The target is an acyl carrier protein from Kitasatospora.

Target sequence: MTDIASEQIPDVISQLVNLIAPTKKDRIGPDTKLVSELGYHSLAMVQMGLTLEDVFEFDGLPQERASALETVQEITDLVRELLDEGEGVLPTVDHLQSIVVPLGGDWPPAS

Starting minibinder sequence: SNKLSSKELEEIRKKIREDLDQFEDLIERAKNPSRFKQILDVLQDFFEENADGMDEEILERYIDVLETAIEKLKEAEAQ

This is the structural model for those sequences.
């Protein structure tokens, strides 16, 4: 099966962030803020953490670093750093699809 | 207001039930103690915010969700 390339991580994170967001946006950029722009509350933060753990097969996220995340880029950077440290794996396309479809998405995004 | 309409109360309870559905899903997906602890903290806040809208059936369901999260935390910590 085809694996997601590391260059695609920003696009994967952007899609997951928007699918989970209480306030959807047409465009999400690296500086987009989770709380003030996308309406993330405590339940959405739990869902995001679990979703990242499922997609990348992390055995947990470092709580102190994860709790300090404010922007989409910071999530992308955390995921890259963990993968570079040997934590988790890049997902296959099929694995990512199995997570995004129940959230109402499709990989790759239609637009 | 001192009194909510029947329709307003039903809408509040529908939202509470939807949130409980989401908690159940997250508890089933969580794998590690720190996620279960986070879920339990959020469940406590959820109760404090929503207790006035819970009827007996919803309260019983909330307690079941809470007990399940505690059991899962214990299982995760034992590993």
């Amino acid at each position: 099966m085809t694996d997601i390339a590391s260059e695609q991580i920003p696009d994967v994170i952007s899609q997951l962030v928007n699918l989970i967001a209480p306030t959807k946006k047409d465009r999400i950029g690296p500086d987009t803020k989770l709380v003030s722009e996308l309406g993330y509350h405590s339940l959405a933060m739990v869902q995001m953490g679990l979703t990242l753990e499922d997609v990348f097969e992390f055995d947990g996220l470092p709580q102190e670093r994860a709790s300090a995340l404010e922007t989409v880029q910071e999530i992308t950077d955390l995921v890259r750093e963990l993968l570079d440290e040997g934590e988790g794996v890049l997902p296959t396309v099929d694995h990512l699809q199995s997570i995004v479809v129940p959230l109402g998405g499709d990989w790759p995004p239609a637009s | 207001s001192n009194k909510l309409s029947s329709k307003e109360l039903e809408e509040i309870r529908k939202k509470i039930r939807e949130d409980l559905d989401q908690f159940e899903d997250l508890i089933e997906r969580a794998k590690n103690p720190s996620r279960f602890k986070q879920i339990l903290d959020v469940l406590q806040d959820f109760f404090e915010e929503n207790a006035d809208g819970m009827d007996e059936e919803i309260l019983e369901r909330y307690i079941d969700v809470l007990e399940t999260a505690i059991e899962k935390l214990k299982e995760a910590e034992a590993q």

All structures and outcomes here are computed rather than measured, with each change judged by how a predicted interface responds.

Q: What happens with Q38A, in the binder's second helix?

A: The modelled interface deteriorates. Q38 rests against target V46, whereas alanine only grazes V46 and Q63, and binder I39 also loses its contact with V46. The longer side chain probably helps cover this hydrophobic residue. The starting design stays.

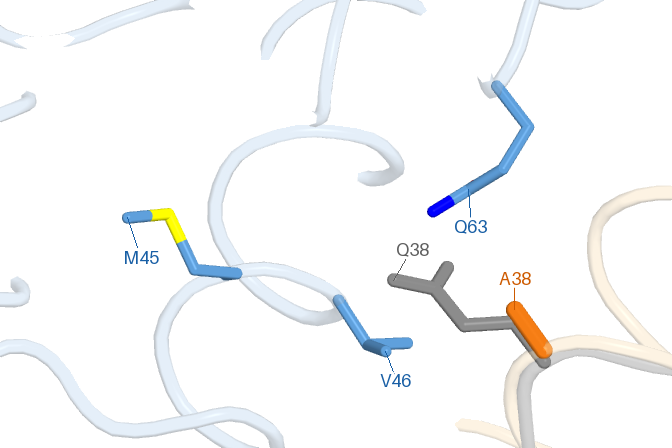
Q38A near target M45, V46 and Q63, with the old side chain in gray, the new one in orange and target residues in blue. The close-ups each come from a single predicted structure, whose polar contacts are dashed; a bond that most other predictions lack is treated as absent in the text.

Q: How does the binder fare with K31Q, in the loop after its first helix, and R35Q, in its second helix?

A: Predicted affinity is far lower. K31 originally forms a salt bridge with target D54, while R35 forms one with E53 and lies against G49 and L50. The variant cannot be placed reliably on the target. Removing positive charge opposite an acidic patch is a plausible cause, though neither change is isolated here.

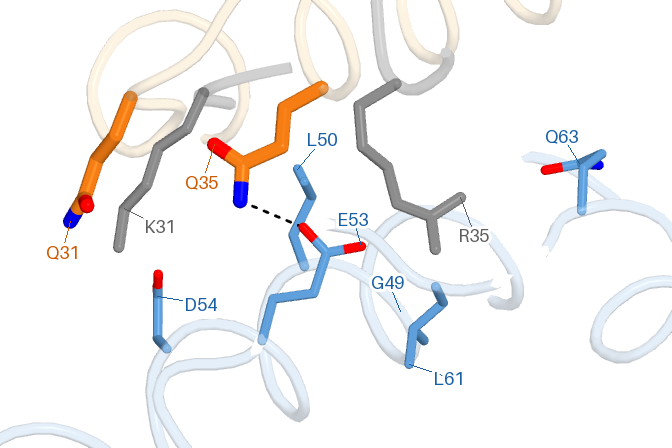
R35Q and K31Q, with target G49, L50, E53, D54, L61 and Q63.

Q: What about R29K in the first helix together with V42L in the second?

A: Computed binding goes down. Binder R29 makes a hydrogen bond to target T51 and a salt bridge with D54, but lysine holds no lasting contact despite having the same charge. Leucine at 42 keeps valine's contact with target S42 and adds V46. Losing arginine's reach and branched hydrogen-bonding group may outweigh that addition, although the leucine could also be responsible.

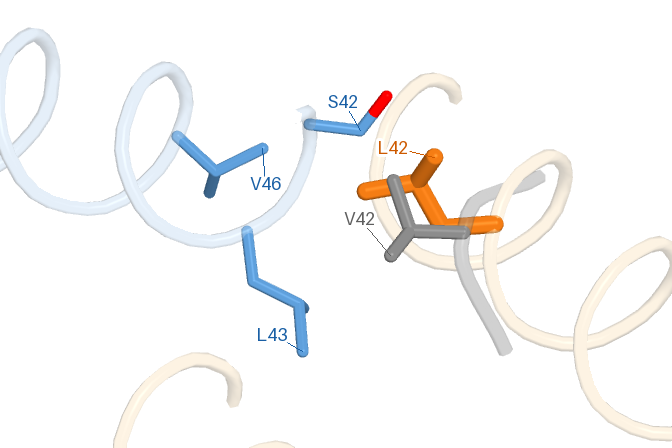
V42L beside target S42, L43 and V46.

Q: What does I39W do in the binder's second helix?

A: The variant ranks far lower. I39 sits against target V46, and with tryptophan there the prediction settles on no dependable binding arrangement. The large ring system may not fit the space that isoleucine occupies.

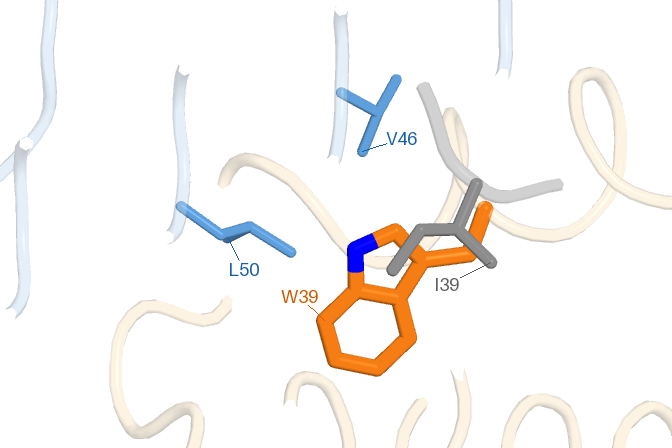
I39W with target V46 and L50.

Q: And R35I combined with I39Y, a turn apart on that helix?

A: The modelled interface deteriorates sharply, leaving the binder's position uncertain. Isoleucine cannot reproduce R35's salt bridge with target E53, and tyrosine puts a bulky ring where I39 meets target V46. Either could be the problem.

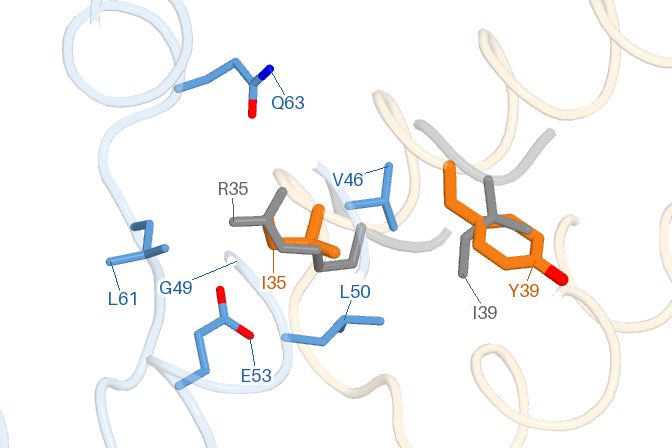
R35I and I39Y, with target V46, G49, L50, E53, L61 and Q63.

Q: What is the effect of R35Q alone?

A: Predicted affinity is much lower. Glutamine still touches target L50, but gives up G49 and replaces the E53 salt bridge with a hydrogen bond. Binder V42 gains contact with target L43, while the hydrogen bonds from binder Q22 to target Q47 and from binder N32 to target E53 disappear. In this sequence, the charge at 35 appears important.

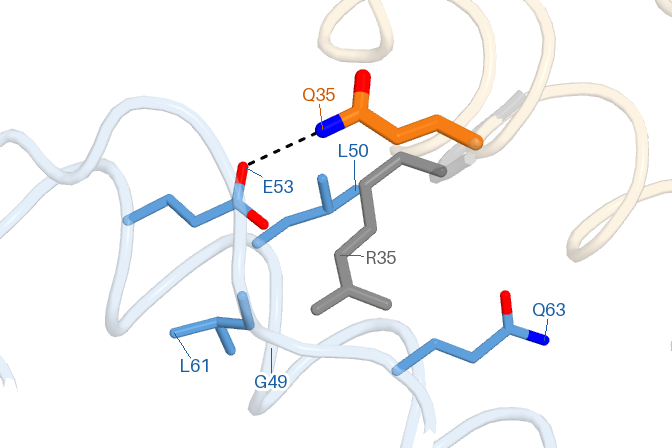
R35Q with target G49, L50, E53, L61 and Q63.

Q: How do L26A and R29F, both in the first helix, turn out?

A: Computed binding drops steeply, and no trustworthy complex emerges. Binder L26 nestles among target L43, V46, Q47 and L50, a space alanine is probably too small to fill. Phenylalanine cannot supply R29's polar links to target T51 and D54. The loss cannot be divided between the changes, and the starting design remains the best so far.

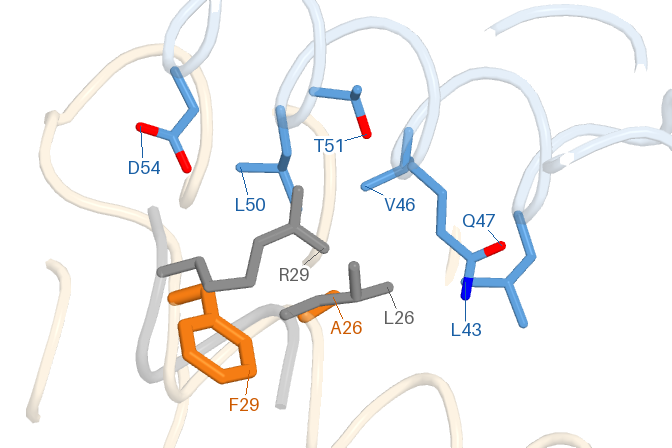
L26A and R29F, with target L43, V46, Q47, L50, T51 and D54.

Q: What follows from Q22I in the first helix?

A: The modelled interface improves. Q22 touches target L43 and hydrogen-bonds to Q47, whereas isoleucine lies against both. Binder V42 also gains target L43, although binder L26 loses L43, N32 loses its hydrogen bond to target E53, and I39 loosens from target V46. A nonpolar side chain beside L43 seems worth more than the original hydrogen bond. Q22I is carried forward.

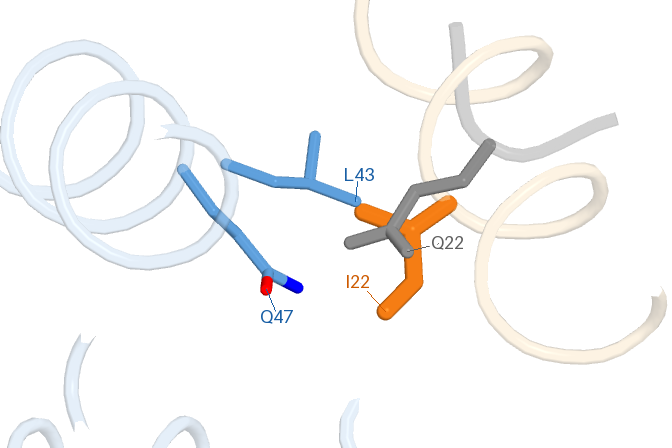
Q22I next to target L43 and Q47.

Q: With I22 in place, what do N32R in the loop and S34D in the second helix do?

A: Predicted affinity is higher. N32 by now has no consistent partner, while arginine reaches a salt bridge with D59 in a target loop. Neither serine nor aspartate at 34 engages the target. The new charge pair is a likely explanation, but the changes are not tested apart. Both join the best design so far.

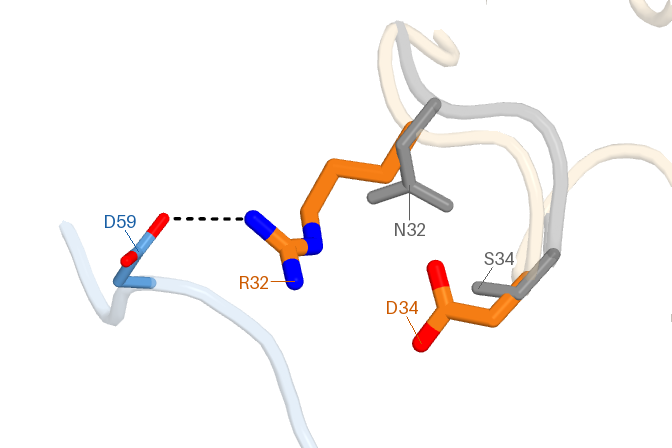
N32R and S34D, with target D59.

Q: What comes of A51G in the second helix plus V65I in the third?

A: The variant ranks about the same. Neither binder position makes lasting contact with the target before or after, which fits the lack of effect. The changes are not kept.

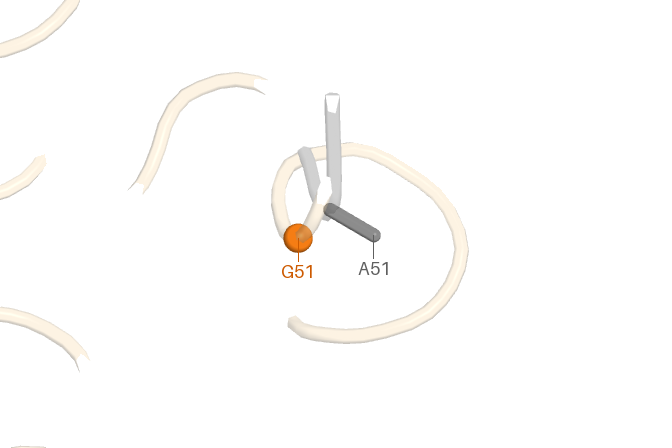
A51G, with no target residue near enough to be drawn.

Q: How about D55S, in the loop after the binder's second helix?

A: Computed binding is essentially unchanged. Aspartate and serine both stay clear of the target, so this negative charge seems to matter little to the interface. D55 stays.

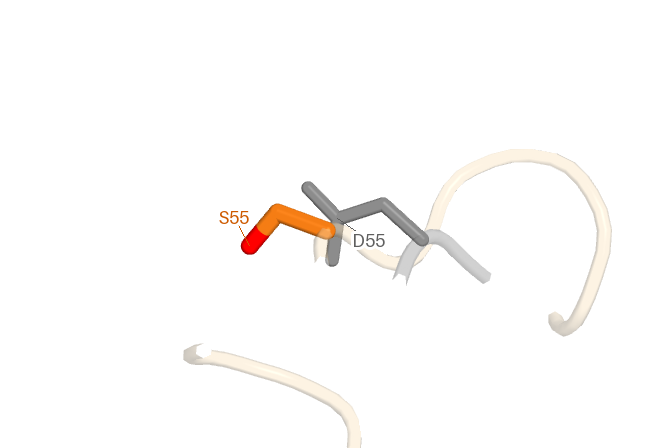
D55S, with no target residue close enough to show.

Q: What does I39F do to the best design so far?

A: The modelled interface deteriorates. Binder I39 now only brushes target V46, and phenylalanine makes fuller contact with it. However, binder L26 loses V46 and binder R35 loses target G49. The ring may crowd its neighbours, consistent with the poor showing of tryptophan here. I39 is retained.

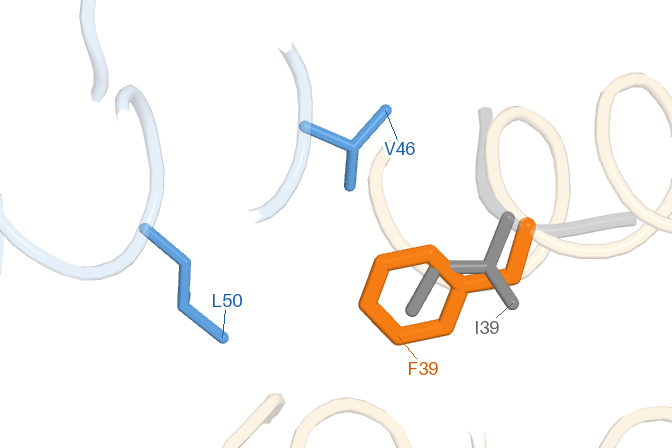
I39F with target V46 and L50.

Q: What happens when E28R, in the first helix, is paired with R35Q?

A: Computed binding goes up, and both changes are carried forward. Position 28 has no regular target partner with either side chain. R35 lies against target G49 and L50, with a hydrogen bond to the G49 backbone and a salt bridge to E53. Glutamine keeps L50 and hydrogen-bonds to E53, while binder L26 loses target V46.

These contacts do not explain the gain, and R35Q alone was very costly in the starting design. Perhaps R32 and the charge reversal at 28 now provide enough attraction to the acidic target, but neither change can be credited separately.

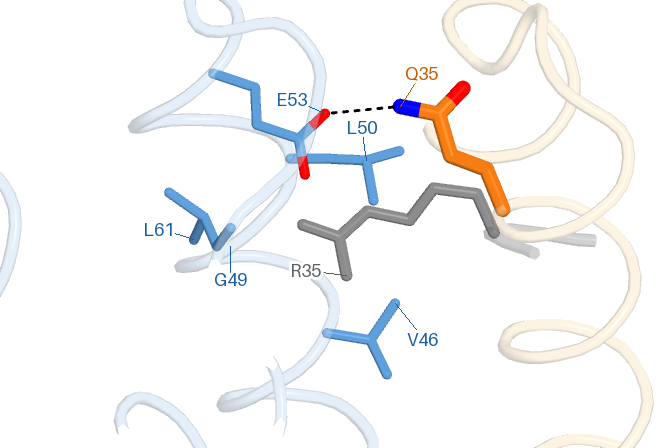
R35Q with target V46, G49, L50, E53 and L61.

Q: How do I22L and L26F fare together in the first helix?

A: This variant ranks far lower than the best design so far. Leucine at 22 keeps target L43 but loses Q47. Phenylalanine at 26 adds target L43 and V46 to leucine's contacts with Q47 and L50, and binder R29 gains target L50. Touching more residues need not mean fitting better, though the contacts do not reveal which change is at fault.

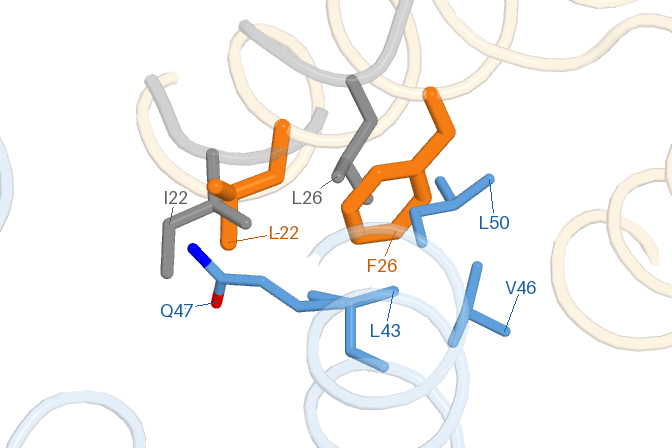
L26F and I22L, with target L43, V46, Q47 and L50.

Q: What about L26Y in the first helix with Q38A in the second?

A: Predicted affinity is far lower, and the model finds no convincing placement for the binder. Tyrosine introduces a large ring with a polar tip where L26 meets target Q47 and L50, while alanine shortens the side chain covering target V46. Q38A was already unfavourable in the starting design, so both may contribute.

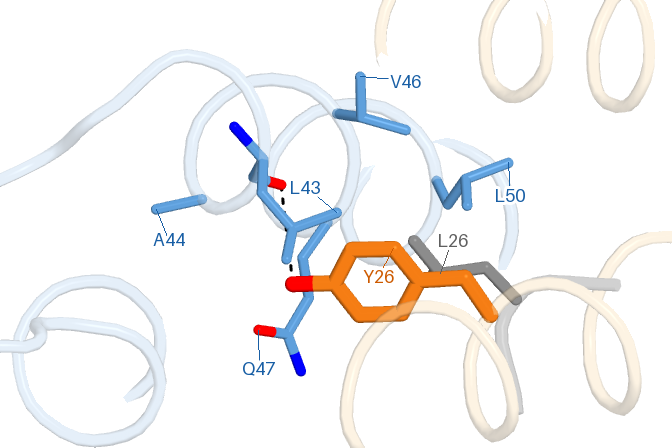
L26Y with target L43, A44, V46, Q47 and L50.

Q: What does L26F do on its own?

A: Computed binding goes down sharply. Phenylalanine touches target Q47 and L50 just as leucine does, but binder R29 loses its hydrogen bond to target T51. The rigid ring probably suits this site poorly and disturbs its neighbour. This change could by itself account for the drop seen with I22L and L26F together.

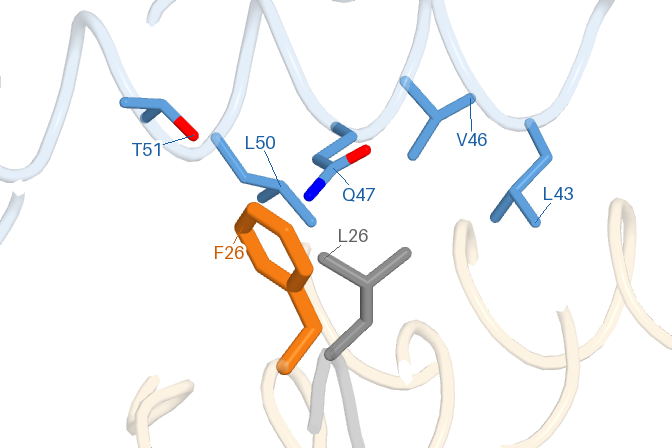
L26F with target L43, V46, Q47, L50 and T51.

The best design overall carries Q22I, E28R, N32R, S34D and R35Q. It ranks far higher than the start, and its interface is predicted with confidence.

Final sequence: SNKLSSKELEEIRKKIREDLDIFEDLIRRAKRPDQFKQILDVLQDFFEENADGMDEEILERYIDVLETAIEKLKEAEAQ

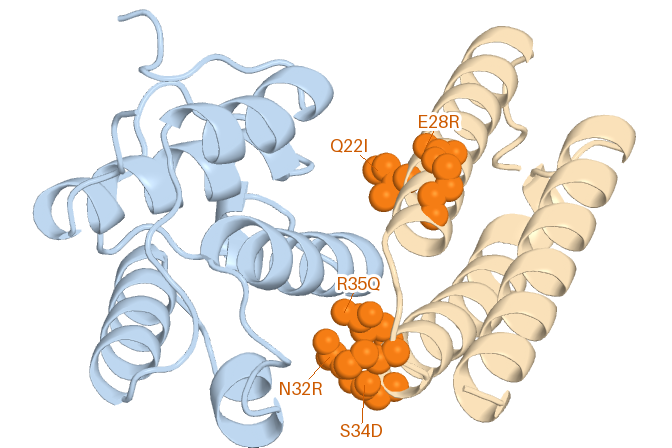
The whole final complex, with the target in pale blue, the binder in pale orange and the side chains that differ from the start as orange spheres.

The predictions favor a binder that covers the target's hydrophobic L43, V46 and L50 with moderately sized side chains. Isoleucine at binder position 22 suits target L43 and Q47, and leucine at 26 suits Q47 and L50. Binder D19, F23 and V42 also surround target L43, with V42 reaching S42, while binder Q38 covers target V46 better than alanine does.

At the target's acidic patch, the predictions favor long, positively charged or hydrogen-bonding side chains. Binder R29 links to target T51 and D54, and binder R32 pairs with target E53 in the final model, having first reached D59. Position 35 meets target L50 and E53, with glutamine succeeding there only in a design that also has I22, R28, R32 and D34.

The predictions argue against aromatic rings at binder positions 26 and 39, and against removing positive charge near the acidic patch without supplying it elsewhere. Both variants that replace R29 rank lower, though each includes another change. The changes tried at 51, 55 and 65, away from the interface, make little difference to computed binding.